# Reading an antibody interface with CopZ

The starting design is an antibody Fv modelled against CopZ, a copper chaperone from Bacillales. Its three heavy-chain CDR loops sit across the target's strands and a neighbouring helix, while the light chain's first CDR meets the end of that helix. All structures and binding effects here are model predictions, so experiments might show something different.

Target sequence: MEKITLEVKGMSCGHCVKAVESNVGALNGVEMVKVHLTEGLVDIDFNPDMVTLNQIKDTIDDQGYDVEGERVRA

Starting design: VH: QVQLVQSGAEVKKPGASVKVSCKGSGYIFTSFKLHWVRQAPGQRLEWIGEIRVDYGGTKYNQKFKGRVTLTVDISASTAYMELSSLRSEDTAVYYCARLPRQYPDDIWGQGTLVTVSS VL: DVVMTQSPLSLPVTPGEPASISCRSSQSLVNKNGLTLLNWYLQKPGQSPQLLIYGASNRASGVPDRFSGSGSGTDFTLKISRVEAEDVGVYYCMQNVQLPITFGQGTKVEIK

Predicted starting complex, target first:
Amino acid sequence: MEKITLEVKGMSCGHCVKAVESNVGALNGVEMVKVHLTEGLVDIDFNPDMVTLNQIKDTIDDQGYDVEGERVRA
Amino acid sequence: QVQLVQSGAEVKKPGASVKVSCKGSGYIFTSFKLHWVRQAPGQRLEWIGEIRVDYGGTKYNQKFKGRVTLTVDISASTAYMELSSLRSEDTAVYYCARLPRQYPDDIWGQGTLVTVSS
Amino acid sequence: DVVMTQSPLSLPVTPGEPASISCRSSQSLVNKNGLTLLNWYLQKPGQSPQLLIYGASNRASGVPDRFSGSGSGTDFTLKISRVEAEDVGVYYCMQNVQLPITFGQGTKVEIK
Repeated sequence: MEKITLEVKGMSCGHCVKAVESNVGALNGVEMVKVHLTEGLVDIDFNPDMVTLNQIKDTIDDQGYDVEGERVRA
Repeated sequence: QVQLVQSGAEVKKPGASVKVSCKGSGYIFTSFKLHWVRQAPGQRLEWIGEIRVDYGGTKYNQKFKGRVTLTVDISASTAYMELSSLRSEDTAVYYCARLPRQYPDDIWGQGTLVTVSS
Repeated sequence: DVVMTQSPLSLPVTPGEPASISCRSSQSLVNKNGLTLLNWYLQKPGQSPQLLIYGASNRASGVPDRFSGSGSGTDFTLKISRVEAEDVGVYYCMQNVQLPITFGQGTKVEIK
């Protein structure tokens, strides 16, 4: 289980929260996704044997948002 | 300062390949996608493809199917575009760029002229 | 592919006068989340393109407020309220709602 925070630009409303949480959360192997809208951050817990970080980033990108960075979460 | 610096002009014969480099500096290279765009003389800008620098994931314009390869060398902070089976109509200025959707800053390389002539 | 059509293709202007450039897309540039993914670029003579407007109406960093973008769906407009000599070049609209990314033909703005 890996714990990552993504830095995401372009999220400005509650619809953005639902779009990201629903689409990322539907990926097989994602256990938790939480958008921190004010900070432009997305917390994700995922099983790297089932889903890749690239798939998660591409899922957010497909919603029209820009993934600009990542941090490992303690 | 944030920069994308491309390799120099190239002159090629039809049927050859060209590999253009794009070195990023002043930002975290792995944090952004890079796009490649070309502009033939007097023509509109034309998107070639994109690469997600951190994992090497690519998407290409179908127009270039089978002729273009995008790669990265993360340790050198450098992206590459290779175009094979060159034709005279591939004569263009080739750009690498960060193309934002939802934020106020773009970055373009200075462009690389590739001339394909007999 | 989304076809992007600009008009006019050539726009001679007198300094201090307004200018207006139209961009029409063959399909909506509003994505499934309600985002309008239309950018405007200026390519000055001998330079790389530079971003003017993103999201149809948001000015990029450092872009003067004489530039404004408007429109929705398939019809978009870039306006320059008072053209200055430094504004000459070719203006492009660009869609990033679906791949391949596509650009308009360009509008050449020049001082007459």

Antibody residues carry H: for heavy or L: for light, numbered sequentially along each chain. Unprefixed residues belong to CopZ.

The site is largely acidic. H:K33, H:R52 and H:R101 form salt bridges with D61, H:F32 rests on E68, and H:Y103 lies across K9, D66 and E68. L:N31 and L:N33 hydrogen-bond to Q63. Each mutant is compared with the baseline, the best design so far.

1. Do H:D54N and H:Y55T together cost us any binding? No, predicted binding holds, and the baseline stays. H:N54 replaces a salt bridge to K57 and a like-charge contact with E70 with hydrogen bonds to both. H:T55 loses L53 but hydrogen-bonds to the target's N54. These CDR-H2 trades may cancel out.

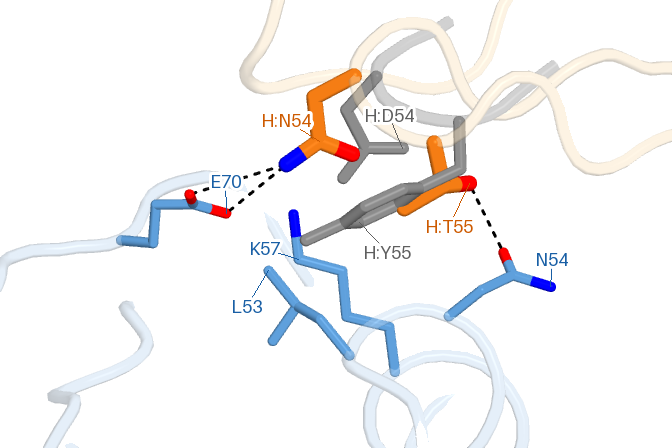
H:D54N and H:Y55T near L53, N54, K57 and E70, with old side chains gray, new ones orange and target residues blue. Throughout, dashed lines are the polar contacts of just the one model drawn; the text goes by what most predictions agree on, which may be fewer bonds.

2. Would dropping H:F32I from the panel mean missing a better binder? Yes, it is predicted to bind better and becomes the baseline. In CDR-H1, isoleucine only grazes V67 and E68, whereas the ring rested on E68. However, H:R98 gains a salt bridge to E68 and H:S31 settles against G69, so the smaller side chain may give its neighbours room.

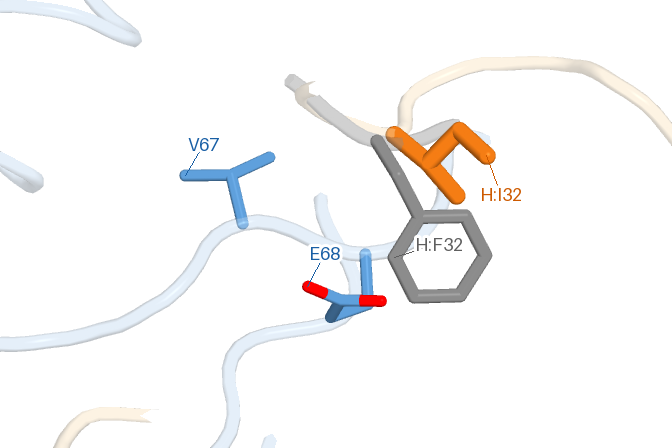
H:F32I beside V67 and E68.

3. Does H:R101N with L:K32R improve binding, or is it a liability? It is a predicted liability, so neither mutation stays. Asparagine contacts D66 but gives up arginine's salt bridge and hydrogen bond to D61, along with its packing against G64. L:R32 only brushes Q63, where lysine lay close. Losing a positive charge near acidic residues is a plausible cause, though either mutation could contribute.

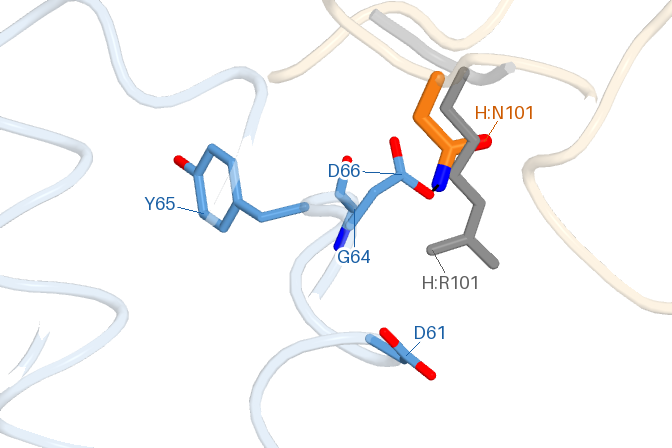
H:R101N with D61, G64, Y65 and D66.

4. Does H:P100I cost us anything? No, it gains predicted binding and is carried forward. The CDR-H3 proline hardly reaches D66, while isoleucine lies against K9, D66 and E68. Charged side chains have hydrocarbon stems, which probably give it a nonpolar surface to cover.

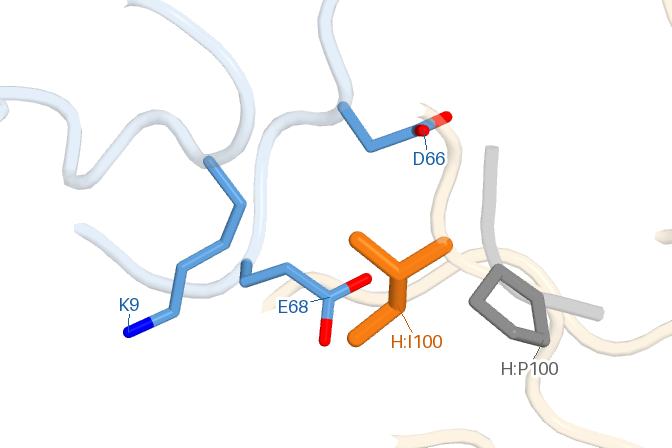
H:P100I with K9, D66 and E68.

5. Would we miss a better binder by skipping H:I32R? No, drop it; predicted binding falls sharply. The baseline's isoleucine now rests on E68, while the arginine mutant has no reliable pose. Contacts therefore cannot explain the loss, but a nearby acid is evidently no guarantee that a positive charge will help.

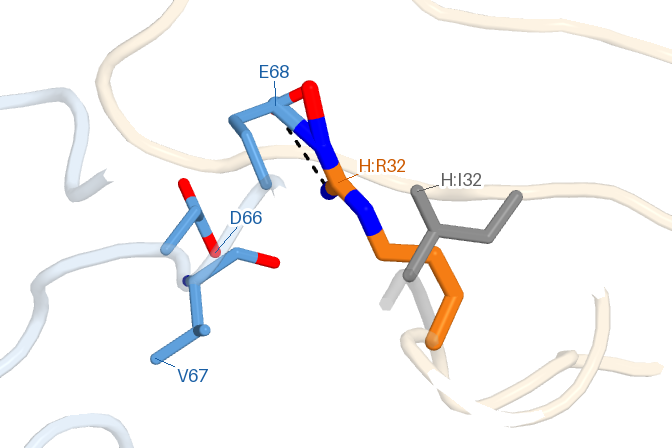
H:I32R near D66, V67 and E68.

6. Do H:I32Q and L:L35V help or hurt? They hurt badly in the prediction and are set aside. One puts a polar amide where isoleucine meets E68, and the other shortens a leucine lying against G64 and Y65. Both could disturb packing, but the pose is uncertain and their effects cannot be separated.

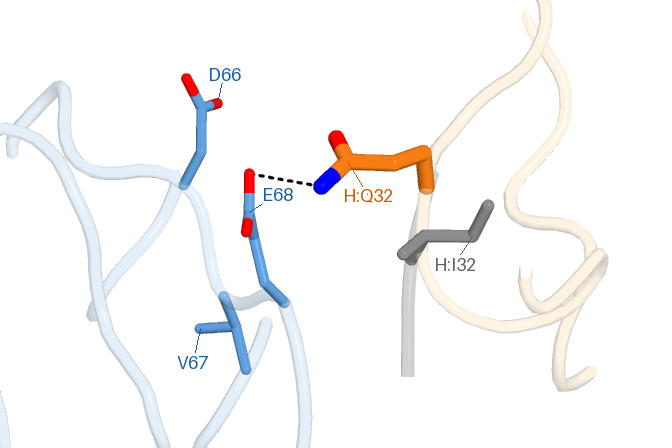
H:I32Q near D66, V67 and E68.

7. Does H:L99R cost us binding? Yes, the predicted loss is large, so leucine stays. It only skims D66, and the mutant gives no dependable pose to inspect. Perhaps leucine supports the shape of CDR-H3 in a way that a long, charged side chain cannot.

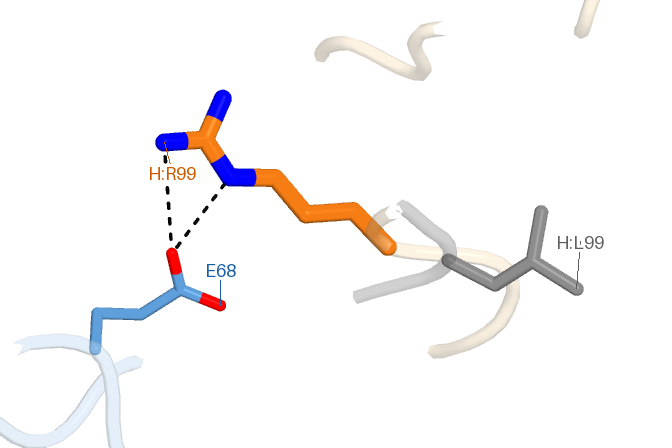
H:L99R shown with E68.

8. Would leaving out H:R52W mean missing a better binder? No, leave it out; modelled binding declines. Arginine makes only glancing contacts in this baseline, whereas tryptophan presses against K57, D61 and V67 and hydrogen-bonds to D58. Yet H:I100 loses K9 and E68, suggesting that the bulky ring gains its contacts at CDR-H3's expense.

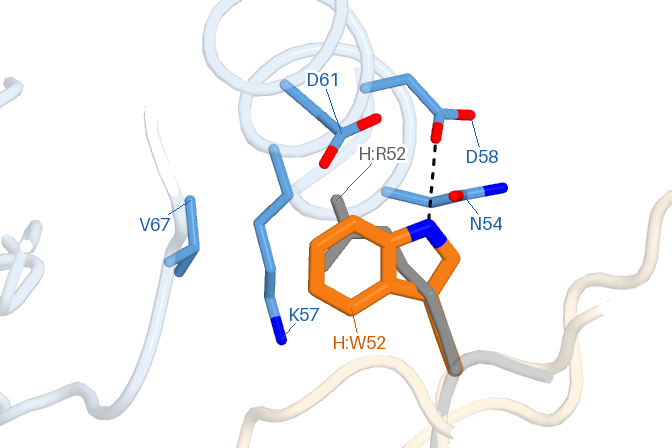
H:R52W with N54, K57, D58, D61 and V67.

9. Is H:I100V an improvement or a liability? It is a predicted liability, and isoleucine stays. Valine, one carbon shorter, gives up K9 and E68 and scarcely meets D66, while H:I32 also loses E68. Together with the proline result, this suggests that the position needs reach as well as nonpolar character.

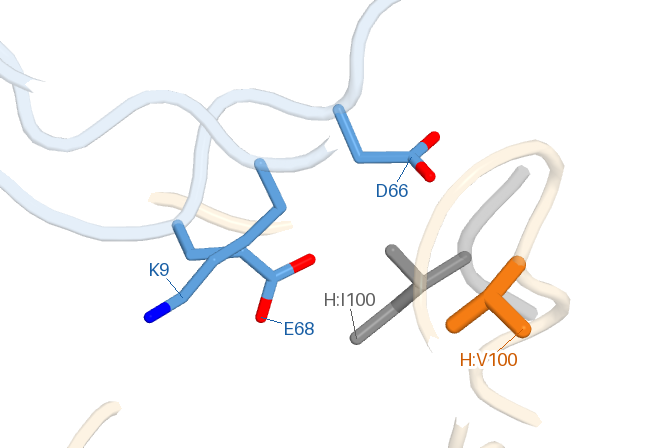
H:I100V with K9, D66 and E68.

10. Is there a cost to combining H:S31M and H:Y103W? No, predicted binding improves, and both enter the baseline. Methionine trades serine's hydrogen bonds to K57 and E70 for packing along E68, G69 and E70. Tryptophan rests on K9, as tyrosine does. Broader coverage of the strand may help, but this mutant alone cannot assign the credit.

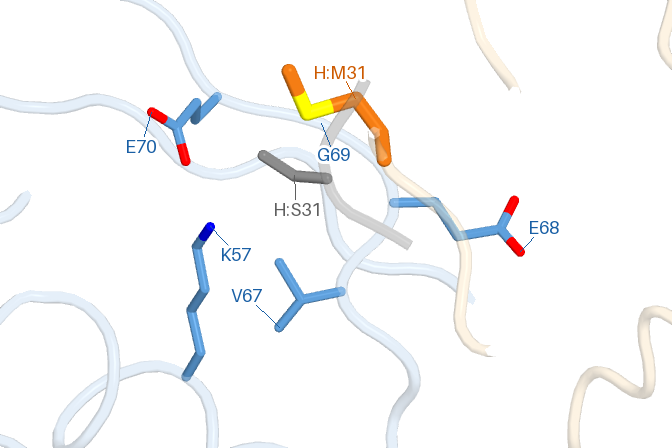
H:S31M with K57 and the stretch from V67 to E70.

11. Would dropping H:Y55N lose us a better binder? No, drop it; computed binding is far worse. Tyrosine lies against the target's N54 and hydrogen-bonds to D58. Asparagine holds no consistent contact, and the antibody adopts a different pose. The ring may help seat CDR-H2 on the helix, although threonine, which keeps contact with N54, is tolerated alongside H:D54N.

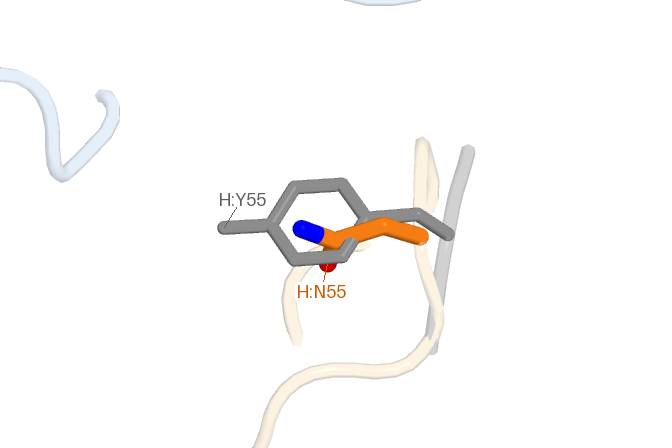
H:Y55N with the old binder overlaid on the new pose, and no target residue close enough to draw.

12. Does H:Q102N improve binding, or is it a liability? It improves predicted binding and joins the baseline. Asparagine keeps glutamine's packing against G10 and adds hydrogen bonds to S12 and the G10 backbone. The shorter side chain seems to put the same amide group where this target loop can use it.

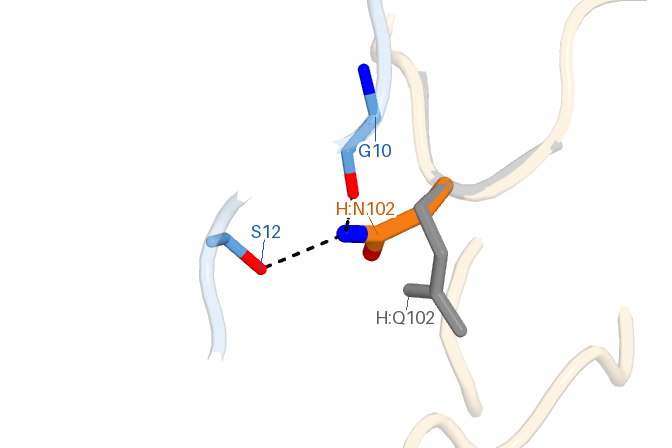
H:Q102N beside G10 and S12.

13. Does the reversion H:W103Y cost anything? No, predicted binding is about the same, and the baseline keeps tryptophan. Either aromatic ring lies against K9. This points to H:S31M as the likelier source of the gain in mutant 10.

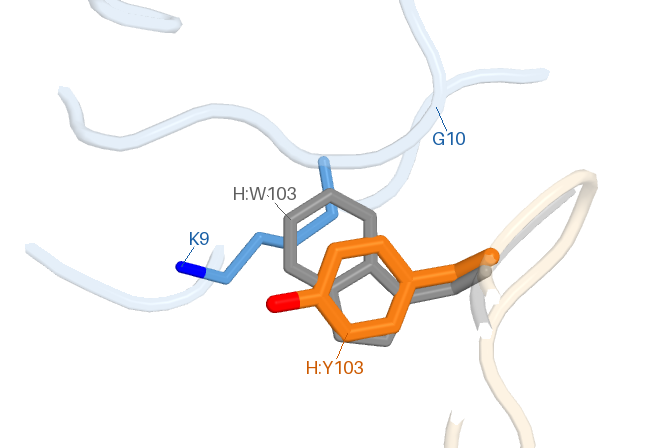
H:W103Y beside K9 and G10.

14. Would skipping H:W103E with L:N33T mean missing a better binder? No, skip the pair; predicted binding drops steeply. Glutamate still meets K9 and hydrogen-bonds to the G10 backbone, but it replaces a ring with a negative charge near an acidic surface. In CDR-L1, threonine trades asparagine's hydrogen bonds to Q63 for contact with Y65. Either change could be responsible.

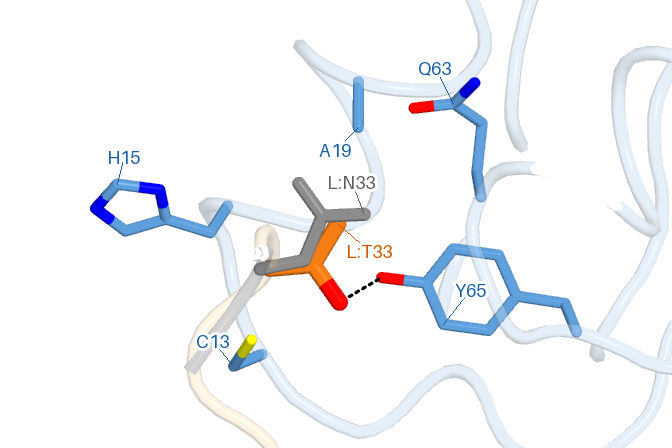
L:N33T with the target's C13, H15, A19, Q63 and Y65.

15. Does H:N102T help binding or hurt it? It is predicted to hurt greatly, so asparagine stays. With no trustworthy pose, the reason is uncertain. Threonine branches near the backbone and lacks the amide shared by glutamine and asparagine, so it may fit poorly against G10 and S12.

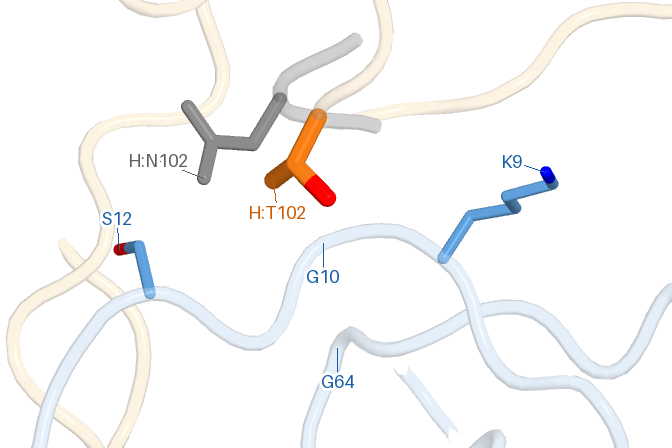
H:N102T near K9, G10, S12 and G64.

16. Do H:R52D and H:Y55Q cost us binding? Yes, a great deal in the prediction, and neither is kept. Aspartate gains a salt bridge to K57 but loses arginine's hydrogen bond to the V67 backbone. Glutamine contacts the target's N54 but lets go of D58, and H:K33 loses its salt bridge to D66. The charge reversal near an acidic helix, the missing ring or both may be to blame.

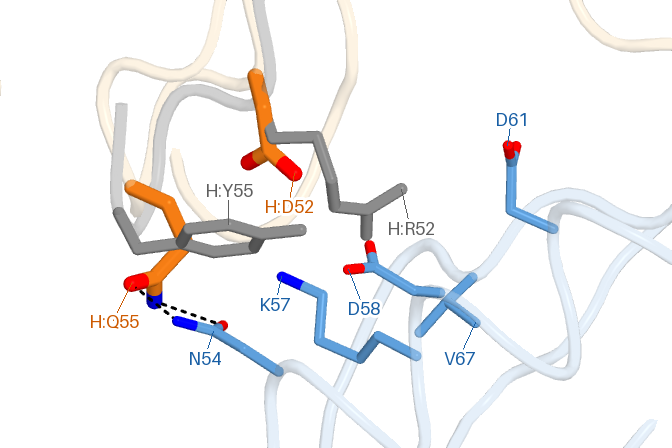
H:R52D and H:Y55Q with N54, K57, D58, D61 and V67.

The best design overall is mutant 12, which carries H:S31M, H:F32I, H:P100I, H:Q102N and H:Y103W with an unchanged light chain. It is predicted to bind far better than the start, and its interface is modelled with confidence.

Final design: VH: QVQLVQSGAEVKKPGASVKVSCKGSGYIFTMIKLHWVRQAPGQRLEWIGEIRVDYGGTKYNQKFKGRVTLTVDISASTAYMELSSLRSEDTAVYYCARLIRNWPDDIWGQGTLVTVSS VL: DVVMTQSPLSLPVTPGEPASISCRSSQSLVNKNGLTLLNWYLQKPGQSPQLLIYGASNRASGVPDRFSGSGSGTDFTLKISRVEAEDVGVYYCMQNVQLPITFGQGTKVEIK

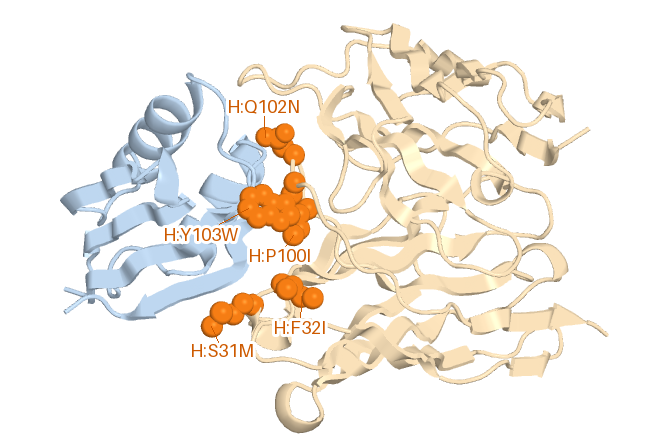
The final complex, with CopZ pale blue, the antibody pale orange and side chains that differ from the start as orange spheres.

So what does CopZ want from a binder? The predictions favor nonpolar side chains of the right size on its charged strands: isoleucine at H:32 against E68, isoleucine at H:100 across K9, D66 and E68, and probably methionine at H:31. Either tyrosine or tryptophan serves at H:103, while H:102 prefers asparagine's short amide beside G10 and S12.

Around that patch, the favored design meets D61, D66 and E68 with positive charges from H:K33, H:K59, H:R98 and H:R101. It also keeps H:Y55 on the helix, L:N33 bonded to Q63 and L:L35 against Y65, though most of these are never tested alone.

The predictions argue against arginine at H:32 or H:99, tryptophan at H:52, asparagine at H:55, a shorter side chain at H:100 and threonine at H:102. New acids at H:52 and H:103 also look risky, although that evidence comes only from paired mutations.